# A nanobody against a Guillardia theta dehydrogenase domain

Our target is the UDP-glucose/GDP-mannose dehydrogenase C-terminal domain-containing protein from Guillardia theta: MPSYVVQHVQMALNDDKKPLNGSKILLLGIAYKANIGDTRESPAFVIWKLLEESKASVSYYDPLVPKIKGHLSSQFQFLKGRTGIPDDELPGELATSDCVVVITPHSFFKQQDAVGGRQCIIQPALQTYNGPVVDTRNWVPASWGLKVYKA

Our starting binder is a nanobody of 123 residues: QVQLVESGGGLVQAGGSLRLSCAASGALSSLNIVTWFRQAPGKEREFVAAVNIKTGATTYLPSVKGRFTISRDNAKNTVYLQMSSLKPEDTAVYYCGGKTGYGSIREDGIDYWGQGTQVTVSS

The site combines two helical patches of the target, around P91 to T96 and P124 to T128, with loops carrying N130 and the charged K18, D98 and K147. Numbering runs sequentially along each chain, without an antibody scheme. All the structures and outcomes we discuss come from a predictive model, and no experiment has confirmed them.

## CDR3 and the target's loops

We begin with S104G+I105Y, which scores far below the starting design. Originally, binder S104 hydrogen-bonds to target D98, and I105 rests against target A95. The mutant cannot be placed reliably, so we can only suspect the missing hydroxyl or the bulky ring. The start remains the running best, the design on which each new mutant is built.

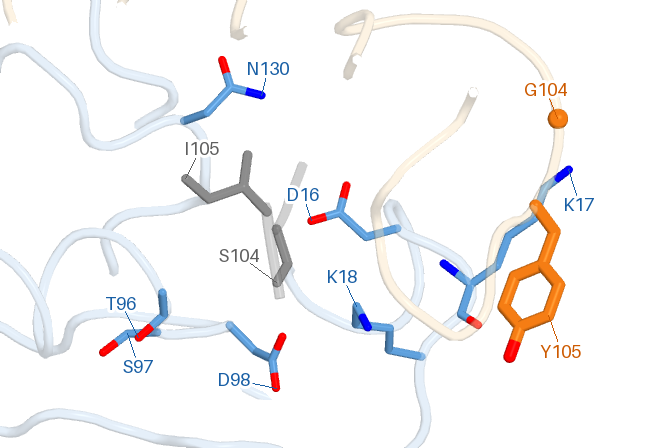
S104G+I105Y is laid onto the earlier pose, with old side chains gray, new ones orange and target residues, including T96, D98 and N130, blue. These views use one predicted model apiece and draw its polar contacts as dashes; the text counts only contacts that most of the models share.

With D108E, computed binding is essentially unchanged, and we keep the aspartate. Binder D108 forms a salt bridge with target K18 but also sits near the negative target D98. The longer glutamate holds neither contact, so perhaps an attraction and a repulsion disappear together.

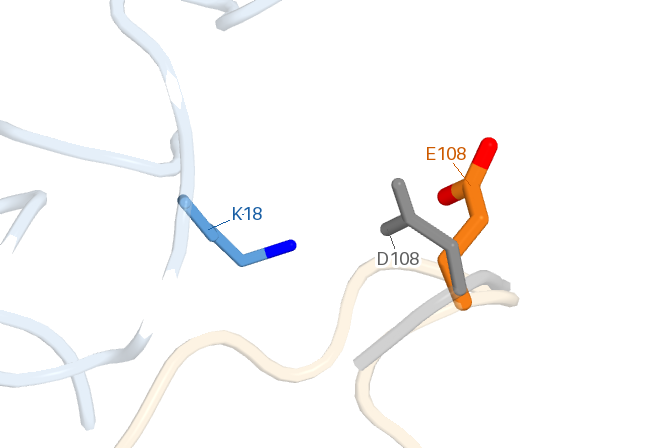
D108E is shown with target K18.

G101L+Y102W is predicted to bind worse than the running best. The binder's G101 backbone had hydrogen-bonded to target N130, while Y102 bonded to the backbone of target G145 and lay against K147. Neither larger replacement finds a lasting partner. The binder shifts, and its G103 loses a backbone bond to N130, suggesting that this turn cannot take both bulky groups.

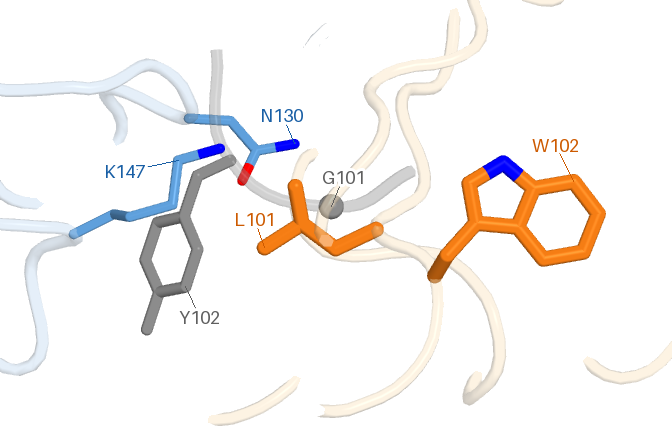
G101L+Y102W appears by target N130 and K147, with the old binder laid onto the new pose.

## CDR2, the neighbouring loops and the helical patches

Now take T59D, where computed binding goes down sharply. Binder T59 touches target P91 and T128 and hydrogen-bonds to the latter. The mutant has no dependable pose, but a charge is probably costly in this snug spot, where threonine offers both a methyl and a hydroxyl.

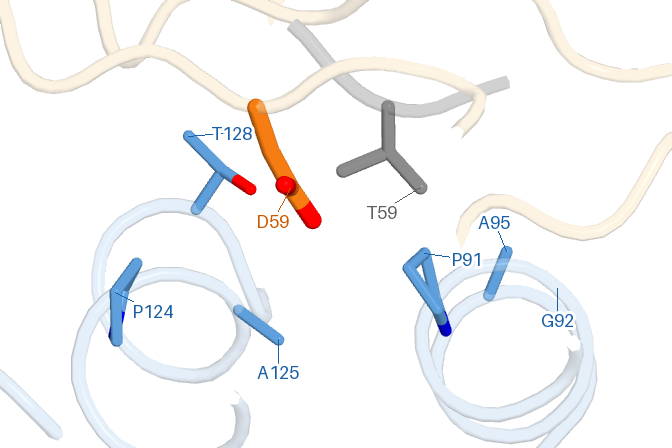
T59D is shown among target P91, A95, A125 and T128.

T59I+R106K is far inferior by the score. Isoleucine removes the hydroxyl we just met. Binder R106 had lain along target K24 and T96, bonded to the G22 backbone and paired with D98, a reach that lysine's single amine may not match. With the mutant's placement uncertain, we cannot apportion the blame.

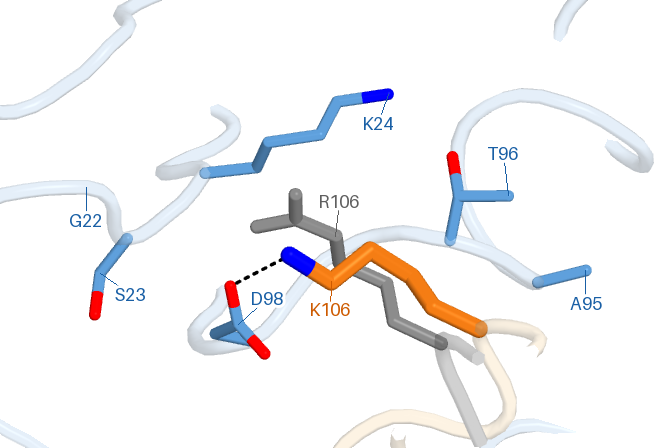
R106K is shown with target G22, K24, T96 and D98.

N52Y+D108W also scores far below the running best. Large aromatics replace binder N52, which hydrogen-bonds to the backbone of target Q127, and D108, the partner of target K18. Crowding is plausible, though we have no trustworthy complex to inspect.

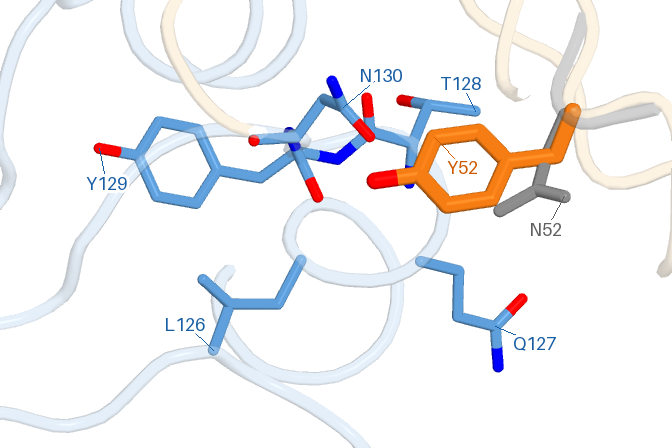
N52Y is laid onto the earlier pose beside target Q127, T128 and N130.

For I33T+A50S, the prediction is much worse binding. Binder I33 sits against target T128 and N130, and A50 just grazes T128. Both substitutions add polarity, which may spoil a small nonpolar cover over T128, but no clear pose emerges.

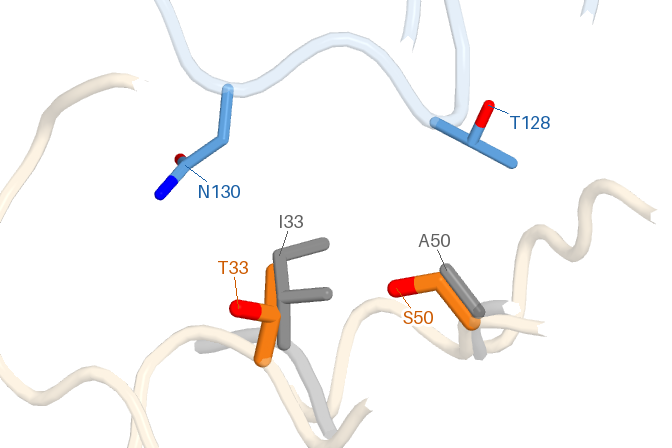
I33T+A50S is shown with target T128 and N130.

N52Y+A57S sends computed binding far down, again without a reliable pose. Both original residues meet target Q127, N52 by its hydrogen bond and A57 by packing. Two poor mutants now share N52Y, which casts suspicion on the tyrosine, although neither tests it alone.

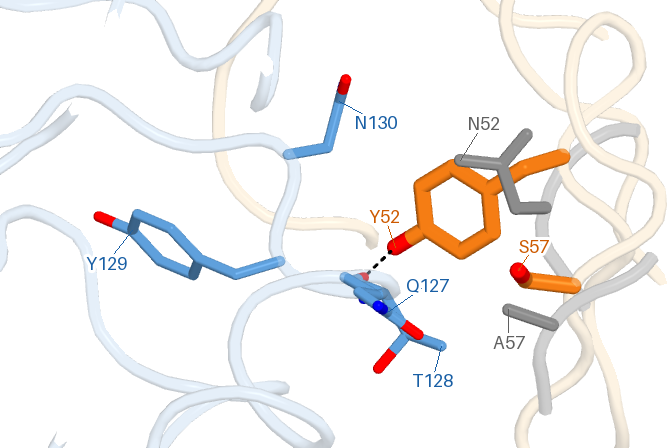
N52Y+A57S faces target Q127 through N130.

## CDR3 around target A95, N130 and K147

Y102F+I105L scores below the running best, which is still our starting design. Binder F102 keeps touching target K147 but lacks the hydroxyl that bonded to the G145 backbone. Binder L105 retains the contact with target A95 and adds N130. Perhaps the extra packing fails to repay the lost hydrogen bond.

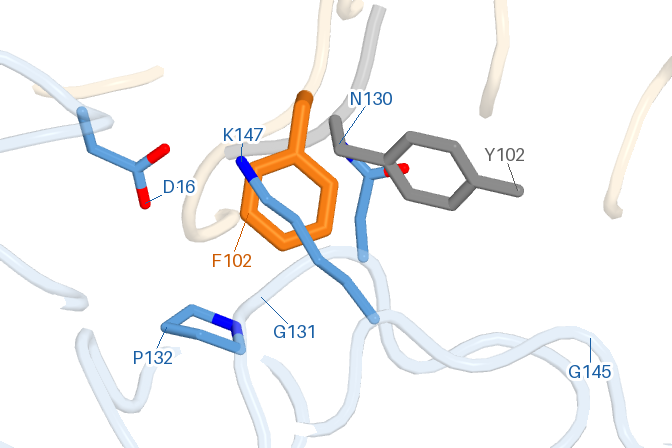
Y102F is shown near target N130, G145 and K147.

T100G is predicted to bind better, and it becomes the running best. Neither threonine nor glycine at this binder position holds a contact with the target, so the contacts do not explain the gain. Glycine may let CDR3 bend more comfortably.

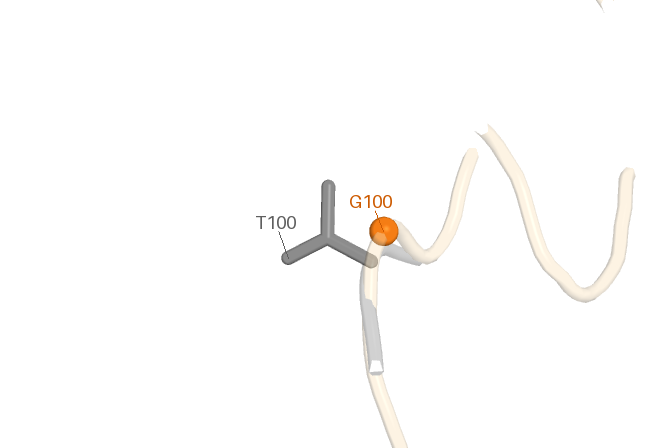
T100G is shown with no target residue near enough to draw.

On that background, I105Q+G109N is superior by the score, and we carry both forward. Where binder I105 only leaned on target A95, Q105 keeps that contact, adds a backbone-to-backbone bond with it, and hydrogen-bonds to the backbones of T128 and N130. Binder N109 bonds to target K18 and D98, where glycine had no stable partner, although binder D108 loses its salt bridge in this model. Amides both donate and accept hydrogen bonds, which probably suits this mix of exposed backbone and opposite charges. Either substitution, or both, could supply the gain.

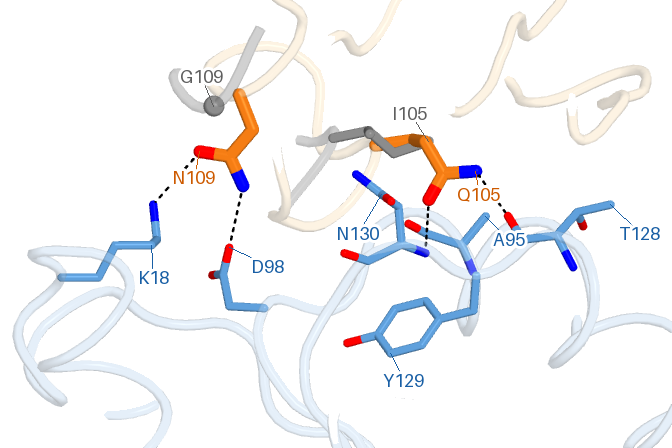
I105Q+G109N is shown with target K18, A95, D98, T128 and N130.

With I33V+Y102E, computed binding goes up, giving a new running best. Binder Y102 had by now only a glancing contact with target D16, N130 and K147. Glutamate forms a salt bridge to K147, at the price of approaching the negative D16. The smaller binder V33 eases away from target T128 and N130. The salt bridge is a tempting explanation, but the two substitutions arrive together.

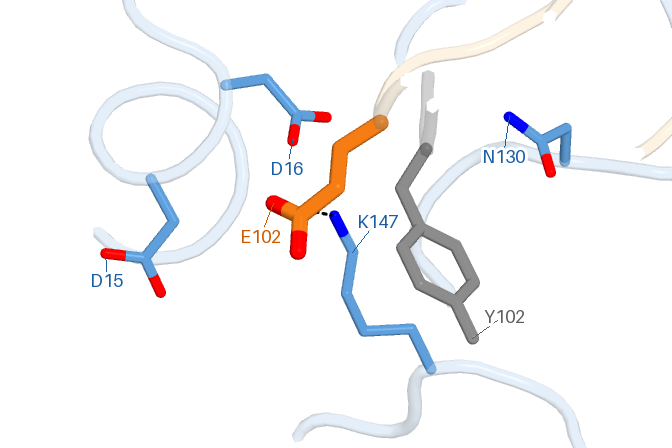
Y102E is shown with target D15, D16, N130 and K147.

E102R+Q105S is inferior to that design by the score. Reversing the binder's charge swaps its partners: R102 pairs with target D16 and bonds to Y149, but lies near the positive K147. Binder S105 keeps the backbone bond to target A95 and loses those to T128 and N130, presumably because it is too short. Binder N32 also lets go of N130.

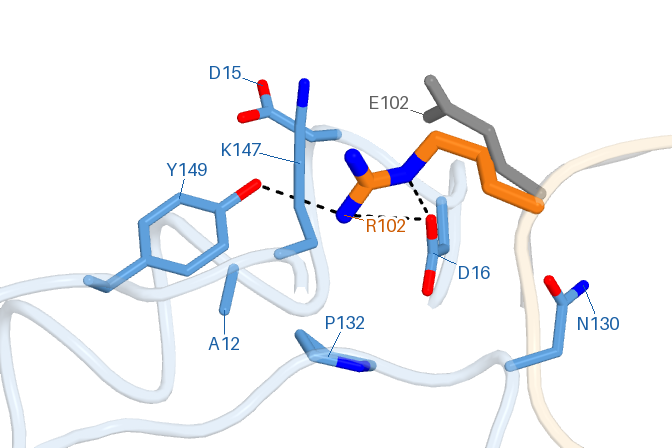
E102R is shown among target D16, K147 and Y149.

K99R alone scores far below the running best. Binder K99 simply rests on target N130, whereas arginine adds hydrogen bonds there and a salt bridge to target D16. Meanwhile, binder E102 loses target K147, and binder P62 loses target P91. The larger group may disturb the wider fit, though these losses do not clearly explain so large a drop.

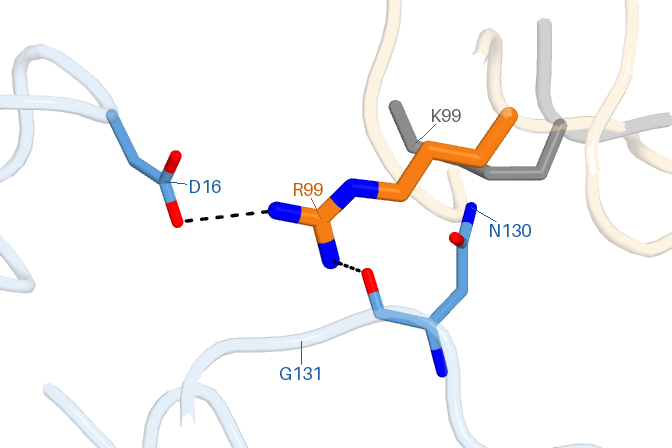
K99R is shown with target D16, N130 and G131.

## The polar surface from target D98 to K147

N32P+R106G is predicted to bind far worse. Binder P32 touches target N130 but cannot supply asparagine's hydrogen bond, and G106 gives up all of arginine's contacts with target G22, K24, T96 and D98. The binder moves, and its G101 and G103 backbones release N130. It seems to have lost anchors on both sides of the site.

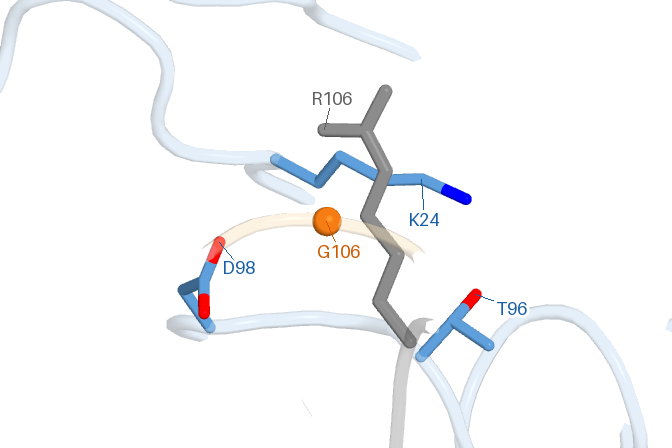
R106G appears by target K24, T96 and D98, with the old binder laid onto the new pose.

Computed binding goes down with E102R+S104G. This time binder R102 only lies against target K147, without a salt bridge. Binder S104 had bonded to the backbone of target S97 and touched Y129, while glycine merely brushes that area. Either loss could matter.

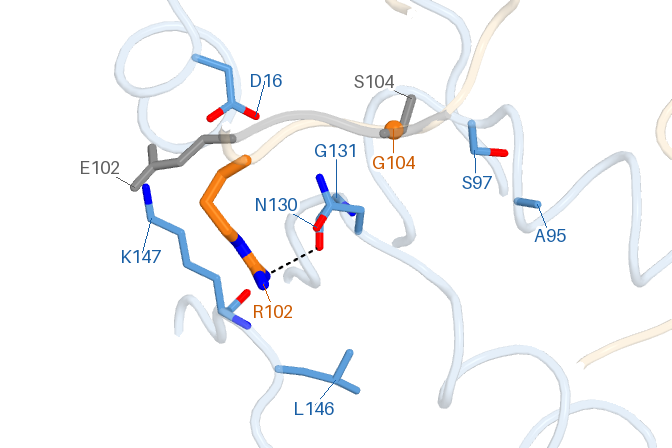
E102R+S104G is shown with target D16, S97, N130 and K147.

E102Q scores about level with the running best, so glutamate stays. The neutral binder Q102 touches target K147 and bonds to the N130 backbone, giving up both the salt bridge and the repulsion from D16. A negative charge here therefore appears dispensable.

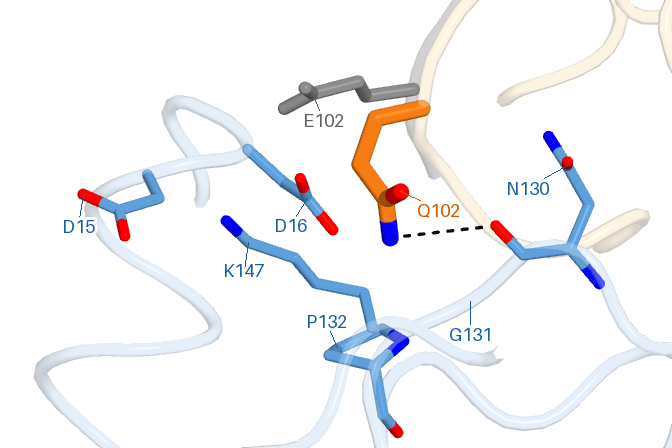
E102Q is shown near target D16, N130 and K147.

V51M+S104D is much inferior by the score. Binder residue 51 hardly reaches target T128 in either form. At 104, aspartate loses serine's contacts with target S97 and Y129, and the binder settles differently, without its G101 bond to N130. A carboxylate may be unwelcome near target D98, but we cannot exclude an effect of methionine within the binder.

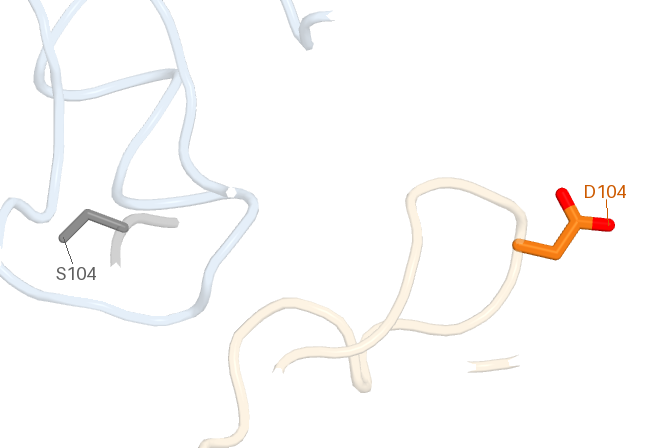
S104D is shown with the old binder laid onto the new pose and no target residue near enough to draw.

## The whole interface

The best design carries I33V+T100G+Y102E+I105Q+G109N. It is predicted to bind far better than the start, and its interface is modelled with confidence.

Here is its sequence: QVQLVESGGGLVQAGGSLRLSCAASGALSSLNVVTWFRQAPGKEREFVAAVNIKTGATTYLPSVKGRFTISRDNAKNTVYLQMSSLKPEDTAVYYCGGKGGEGSQREDNIDYWGQGTQVTVSS

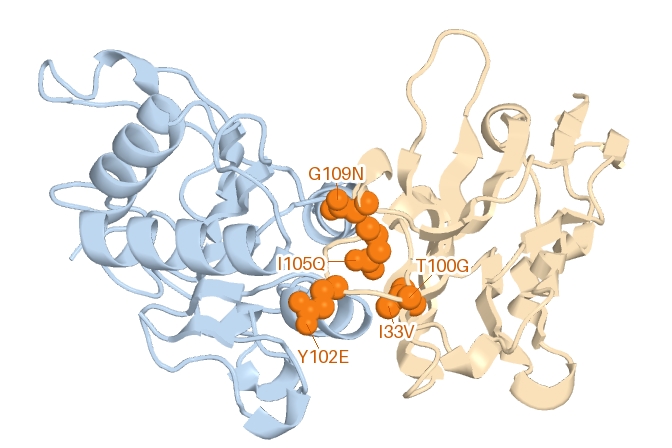
The final complex has the target in pale blue, the binder in pale orange and the side chains that differ from the start as orange spheres.

So what does this target want? The predictions favor a binder that surrounds target N130 with hydrogen bonds, from N32, Q105 and the backbones of G101 and G103. They favor glycine at binder position 100, the only gain traced to a single substitution, and the amides Q105 and N109 as a pair. Around target S97 and D98, the preferred binder has a small hydroxyl at 104 and arginine at 106. Facing target K147, glutamate and glutamine at 102 serve about equally.

Over the target's helices, the favored design keeps binder F47, A50, A57 and P62 for packing, N52 for the target's Q127 backbone, and threonine at 59 against target T128.

The clearest things to avoid in the binder are aspartate at 59 and arginine at 99. Paired substitutions also argue, less directly, against tyrosine at 52, polar residues at 33 and 50, bulk at 101, arginine at 102, and replacing S104 or R106. A new contact is worth judging by what happens to the rest of the interface, since a side chain can gain bonds while predicted binding falls.